# Fitting a minibinder to the hydrogen peroxide-inducible genes activator

This site on the hydrogen peroxide-inducible genes activator mixes nonpolar side chains with charged groups and an exposed strand edge. A binder must cover the greasy surfaces without leaving buried polar groups unpaired. All structures and binding outcomes described here are computed, not measured.

Target sequence: MEIHQARYFLMVCETLNFTRAAERCHVAQPSLTRAIKKLEEEFGGRLFSRERKNTHLTQLGRRVRPHIEQVMEAIETAQTEAESFRSAASPSLRLGVMCTIGPVRLVPFFEELRRTIPGLALTLKEAPGHALVDEMMAGELEIALIGLPHIPERLAAIPLYDERYVVAFPPGHRFEGQTTVASRDLDGEAYLQRSNCEFSDHFDEHGIERAFKVDTIYRSEREEWIQAMIAAGAGCSLMPEFTPMLPGLATRVLVEPEVSRTIKLVTVSGRRHSPTVAAAVRVVRRFPWPGMTAPGQAA

Starting binder: GSKSLTFNFANEEDLEKSKEQIDKMVNAEGEKIKKKFGYSDESVEKLKEIIKAYYELIIDAFTGGSSDLSELSKLVEELNLSN

Computed backbone of the complex, before any changes:
Amino acid sequence: MEIHQARYFLMVCETLNFTRAAERCHVAQPSLTRAIKKLEEEFGGRLFSRERKNTHLTQLGRRVRPHIEQVMEAIETAQTEAESFRSAASPSLRLGVMCTIGPVRLVPFFEELRRTIPGLALTLKEAPGHALVDEMMAGELEIALIGLPHIPERLAAIPLYDERYVVAFPPGHRFEGQTTVASRDLDGEAYLQRSNCEFSDHFDEHGIERAFKVDTIYRSEREEWIQAMIAAGAGCSLMPEFTPMLPGLATRVLVEPEVSRTIKLVTVSGRRHSPTVAAAVRVVRRFPWPGMTAPGQAA
Amino acid sequence: GSKSLTFNFANEEDLEKSKEQIDKMVNAEGEKIKKKFGYSDESVEKLKEIIKAYYELIIDAFTGGSSDLSELSKLVEELNLSN
Repeated sequence: MEIHQARYFLMVCETLNFTRAAERCHVAQPSLTRAIKKLEEEFGGRLFSRERKNTHLTQLGRRVRPHIEQVMEAIETAQTEAESFRSAASPSLRLGVMCTIGPVRLVPFFEELRRTIPGLALTLKEAPGHALVDEMMAGELEIALIGLPHIPERLAAIPLYDERYVVAFPPGHRFEGQTTVASRDLDGEAYLQRSNCEFSDHFDEHGIERAFKVDTIYRSEREEWIQAMIAAGAGCSLMPEFTPMLPGLATRVLVEPEVSRTIKLVTVSGRRHSPTVAAAVRVVRRFPWPGMTAPGQAA
Repeated sequence: GSKSLTFNFANEEDLEKSKEQIDKMVNAEGEKIKKKFGYSDESVEKLKEIIKAYYELIIDAFTGGSSDLSELSKLVEELNLSN
């Protein structure tokens, strides 16, 4: 098994689309397809199959995938060790994350990052999406997780997961008796205003904040303080569905209108990644972010 | 823009500077809430404990510490705010 065959196999596992996998690997699609066919010959069976123009993992593909992942991790570990030896320094990464990616997602992701890149000297910047874009453009961050709808052309963006917006409210709130909460249902509710930029612009575009009259009793730039105050019974707030982290918060999907965002892995376009950055990119891309269907599970 | 947080895990000294920055931000927000809602010092300290436990989850996830959501749950369940 050649290293490029393993890389292409894992990329097709993620995209379930040979053309998209080839684009992400920066190779011609016929070259990627030939590499997969050679790997299938070596393993004595098909790793992917097509049914009604859909690509999916075979049973053999699903069985070998975790082992091929371990091979790629070992290669990256060796490369990060060599980098540390050459520089006489620990492998380093400057990572940005949006403040609305909560600890329920970030904690397991950081644990996986630490496990995969031992001794990593991480600088983690938690900030609003526009601030992260500015720092990416300035070269102060190497990669970021950003939920803005538009990313400048100098930055490459790979979608990771979608999420809806929810209304978060205290236990015992009247919204517990509903399956969804319409924006008009917020009229007269005690409201905790989240001051993050992308939410304000997004809701203004859809007219949500203009479509209902809340009683804003508290404003904060800190997502964790908004959630603590909800848990204390102070009021409700709108937030992405995977942002809530505190016990005692209940949520219902916001409707009329429904609102969604996409969290993306953002890198600098055309930049050759260091071994450490390349390893981190692979961790981000394979991590089971919420709302994702595992590749090869459609059959 | 909002204020950002930087967690610097490069070495012990830089991590401690990051923790000091976090403490300053937690205290500033606690004073804002105290003034806005008229909470007692005890109530504000309970809220700060929840927020510090949240930050400990982030730090421990990367440093290999043992913080988990069960401690955060207990702090939230014990929350009883007063003036």

The 83-residue binder has a short strand and three helices; every residue numbered above 83 belongs to the target. Each design is made from, and compared with, the best so far, called the incumbent.

## The central helix and amino-terminal strand

The first design introduces M25→L, I51→H and L57→W, and the predicted outcome for binding is a steep decline. L25 loses methionine's contact with target R222, while W57 gains packing against P103, V104 and V107. H51 still lies against E224 and W225, adding a hydrogen bond to E224. Burying a polar imidazole may be costly, but no mutation is tested alone. The starting binder remains the incumbent.

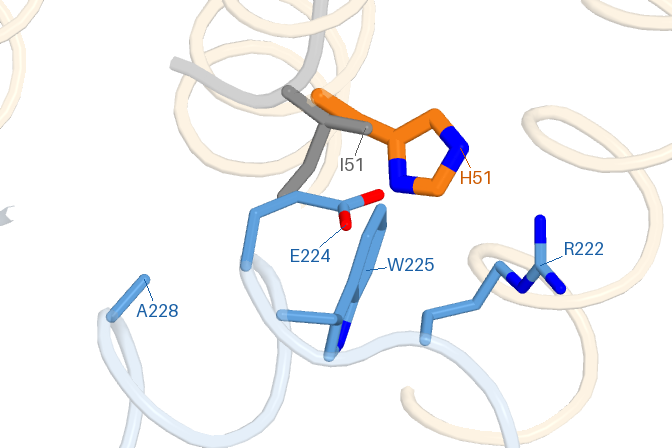
I51→H beside target R222, E224, W225 and A228, with the old side chain gray, the new orange and target residues blue. Only one of the repeated predictions is pictured each time, with dashes for its possible hydrogen bonds; the text goes by what most predictions agree on, which may be fewer bonds.

The K3→G, S43→K and I51→V variant shows better predicted binding. Where lysine only grazes target E221 and R222, G3 hydrogen-bonds to both through its backbone, perhaps helped by glycine's flexibility. K43 just reaches A232, and the smaller V51 preserves packing on E224 and W225. The credit cannot be divided, and all three mutations carry forward.

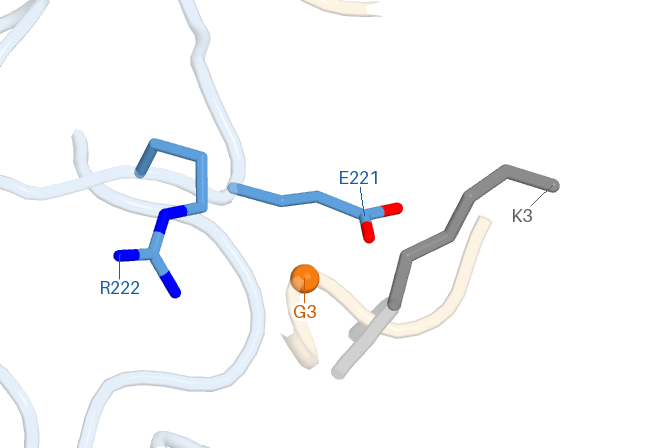
K3→G beside target E221 and R222.

The binder with G3→K, A10→K and L72→S should bind about as avidly as the incumbent. Position 3 gives up its backbone hydrogen bonds and S72 largely withdraws from target L246, while K10 settles against A121. Either gains offset losses or these contacts matter little. The incumbent stays.

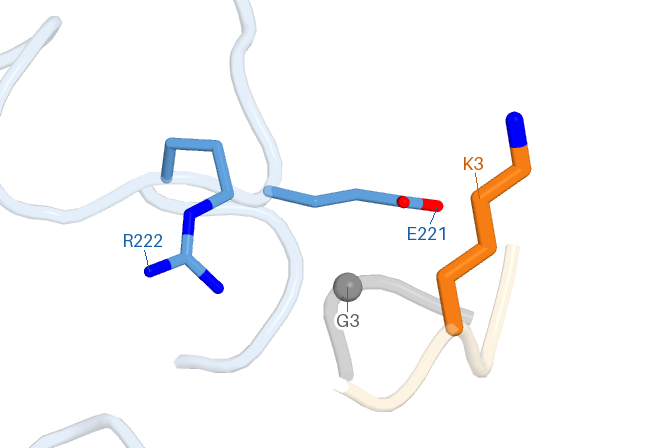
G3→K beside target E221 and R222.

Given F7→I, L57→V and S73→E, predicted binding stays roughly level. I7 loses the ring's packing on target L124 but keeps the backbone pairing, which needs no particular side chain. V57 remains peripheral, and E73 rests on P247 as serine does. None is retained.

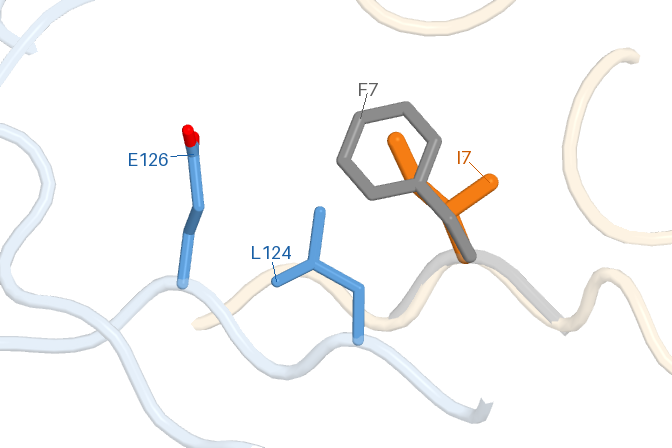
F7→I beside target L124 and E126.

## The two ends of the binder

With V76→T and S82→L, the computed outcome for binding is an improvement. In the third helix, T76 trades valine's packing on target P247 for glancing contacts, while position 82 has no steady partner before or after. Elsewhere, binder K36 and K43 gain hydrogen bonds to the backbones of I217 and A232, respectively. The helices may settle differently, but the mutated residues' own contacts do not explain the gain. This design becomes the incumbent.

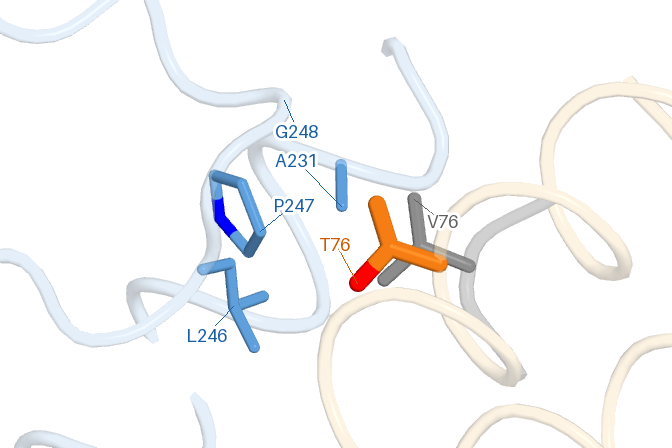
V76→T beside target A231, L246, P247 and G248.

The S2→P, G3→S and E56→Q variant shows essentially unchanged binding in the model. Proline, which lacks an amide hydrogen, loses the backbone bond to target E221. S3 keeps the bond to R222 and lies against P128 and E221, while position 56 stays off the interface. The incumbent stands.

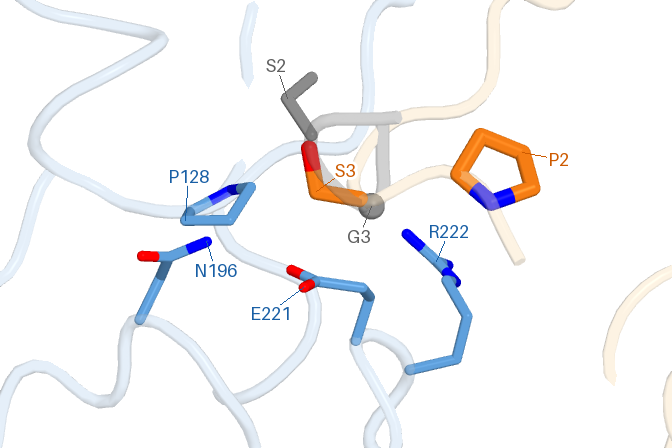
G3→S and S2→P near target P128, E221 and R222.

## The helical face around target E224 and W225

The binder with E29→F and L79→Y should bind far less avidly than the incumbent. In the first helix, E29 hydrogen-bonds to target Y218 while lying against W225; phenylalanine contacts W225 and M229 but cannot supply that bond. Binder V26 and I33 also lose contact with W225, suggesting crowding. Y79 abandons leucine's packing on A231 and A232, so either mutation could be responsible. Both are discarded.

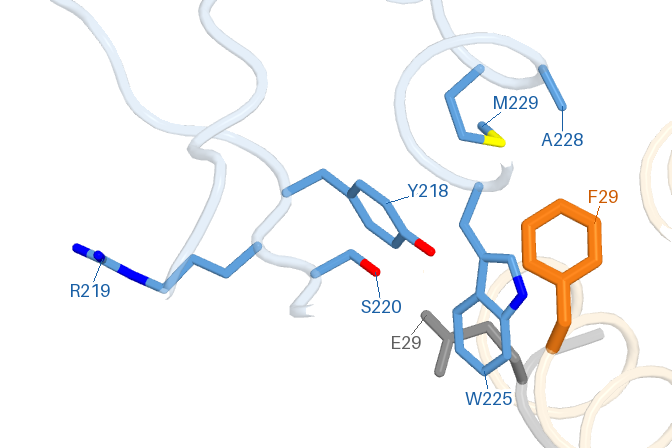
E29→F near target Y218, W225 and M229.

Given E29→Q and Y54→W, modelled binding holds about level. Q29 preserves the Y218 bond and W225 contact, suggesting that a charge is unnecessary here. In the central helix, W54 loses tyrosine's hydrogen bond to target E126 but extends to E223 and Q227. Neither mutation is kept.

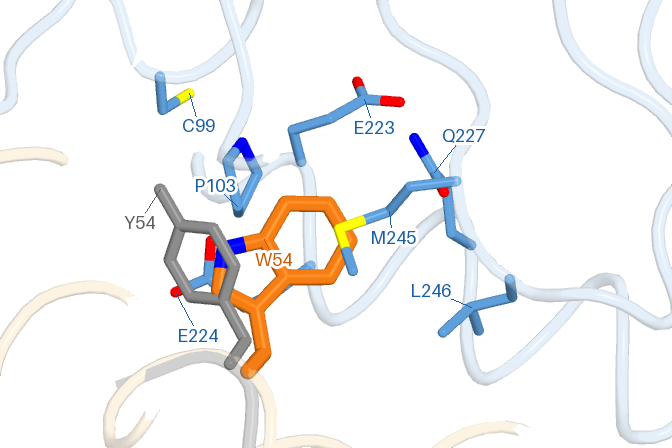
Y54→W near target P103, E223, E224, Q227 and M245.

Another design pairs E45→N with Y54→W, and the predicted outcome is no appreciable change. Position 45 has no lasting target contact in either form. W54 again covers P103, E224 and M245 without bonding to E126, so aromatic packing appears sufficient. The incumbent remains.

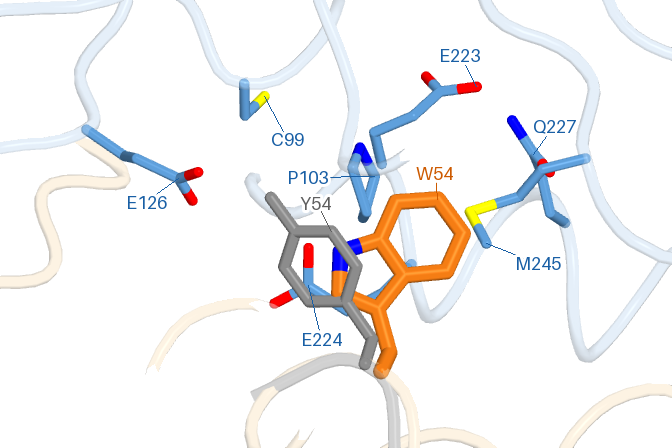
Y54→W near target P103, E126, E224 and M245.

## The strand pairing and aromatic contacts

The L5→I and T76→V variant shows much the same predicted binding. I5 keeps leucine's backbone pairing with target E126 and its contact with R222. Restored V76 sits against L246 and P247, which casts doubt on threonine alone explaining the earlier gain. Neither mutation carries forward.

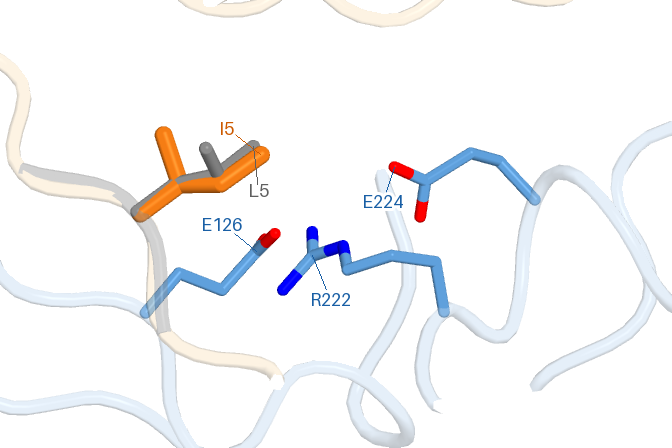
L5→I beside target E126, R222 and E224.

The binder with L5→M and F7→W is expected to bind about as avidly as the incumbent. Both residues keep their backbone pairing, with M5 still against target R222 and W7 against L124. The larger ring brings no evident benefit, and the incumbent stays.

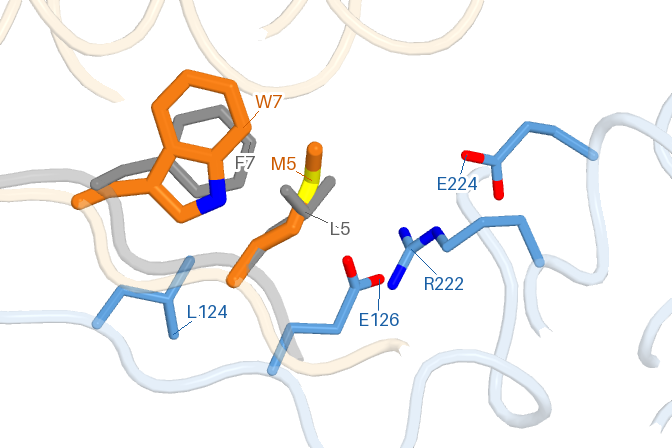
L5→M and F7→W near target L124, E126 and R222.

Given F37→Y, Y54→F and I58→V, computed binding stays near level. Y37 hydrogen-bonds to the backbone of target I217, while binder K36 loses its own bond there. F54 gives up E126 and P103 but reaches Q227 and L246, and V58 contacts P103 as well as F110. These exchanges may balance, and none is adopted.

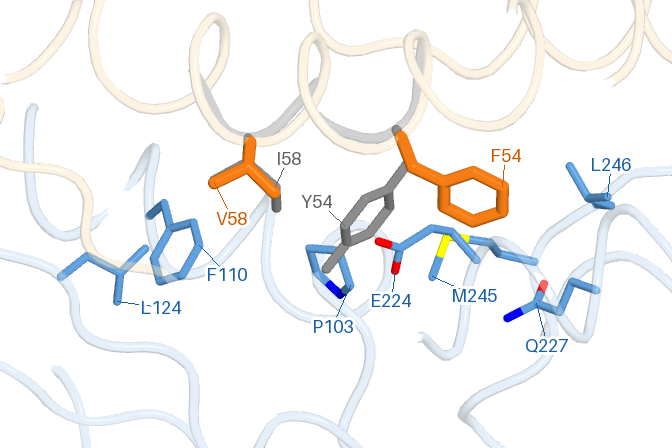
Y54→F and I58→V near target P103, F110, E224 and M245.

For F62→W with G64→Q, the predicted outcome is again little change. W62 retains contact with target R114, L120 and L122 and adds F110 and L113, while position 64 still only brushes R114. Binder A61 and S67 lose hydrogen bonds to R114 and E111, possibly offsetting the extra packing. The incumbent is kept.

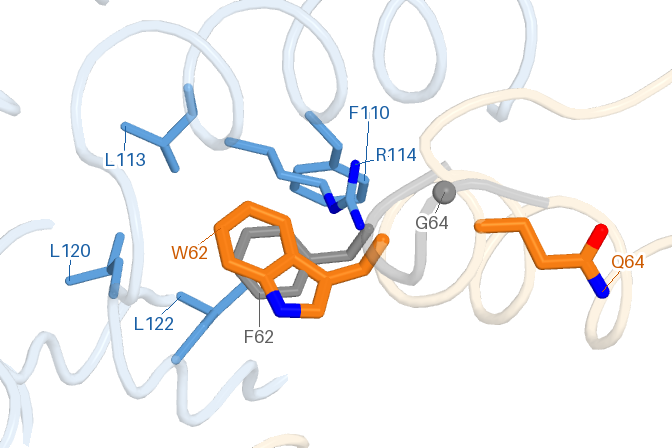
F62→W and G64→Q near target F110, L113, R114, L120 and L122.

The F7→K and F37→I variant shows poorer predicted binding. K7 maintains pairing and packing with target L124 and adds a salt bridge to E126. I37 keeps M229 but loses the ring's contacts with I217 and Y218. Lost aromatic coverage is a plausible cause, although desolvating lysine may also be costly, and binder G3 and L5 lose their interactions with R222. Both mutations are dropped.

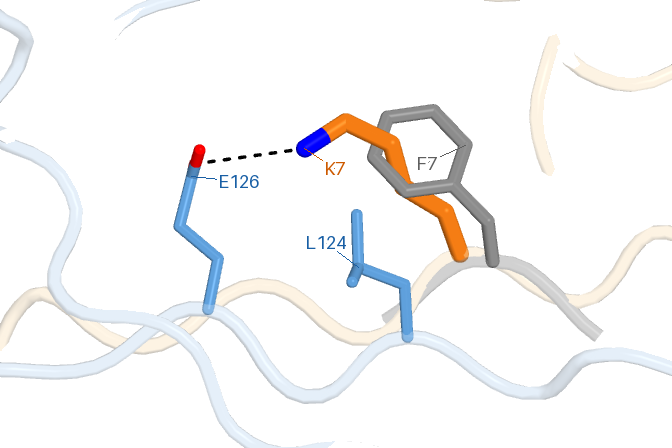
F7→K beside target L124 and E126.

## What the site asks of a binder

The best design overall carries K3→G, S43→K, I51→V, V76→T and S82→L. It is predicted to bind better than the starting binder, with a confidently modelled interface.

Final sequence: GSGSLTFNFANEEDLEKSKEQIDKMVNAEGEKIKKKFGYSDEKVEKLKEIVKAYYELIIDAFTGGSSDLSELSKLTEELNLLN

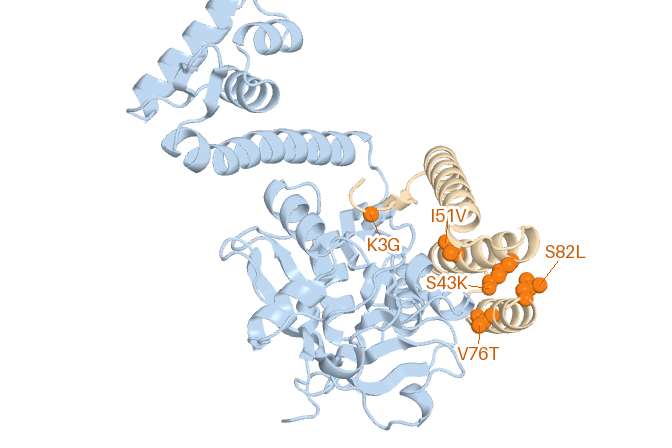
The final complex, with the target pale blue, the binder pale orange and side chains that differ from the start as orange spheres.

The predictions favor a binder whose residues 5, 7 and 9 pair through the backbone with target E126, L124 and L122, with varied nonpolar side chains tolerated at 5 and 7. Around target Y218, W225 and M229, they favor a hydrogen-bonding glutamate or glutamine at 29, an aromatic ring at 37 and a compact aliphatic residue at 51. Aromatics at 54 and 62, with an aliphatic at 58, cover the surface running from M245 past P103 and F110 to L122. K43 and L79 meet the rim at A232.

Larger rings at 7, 54 and 62 bring no predicted advantage. The combinations to avoid are H51 with L25 and W57, F29 with Y79, and K7 with I37, although the mutation responsible within each remains unresolved.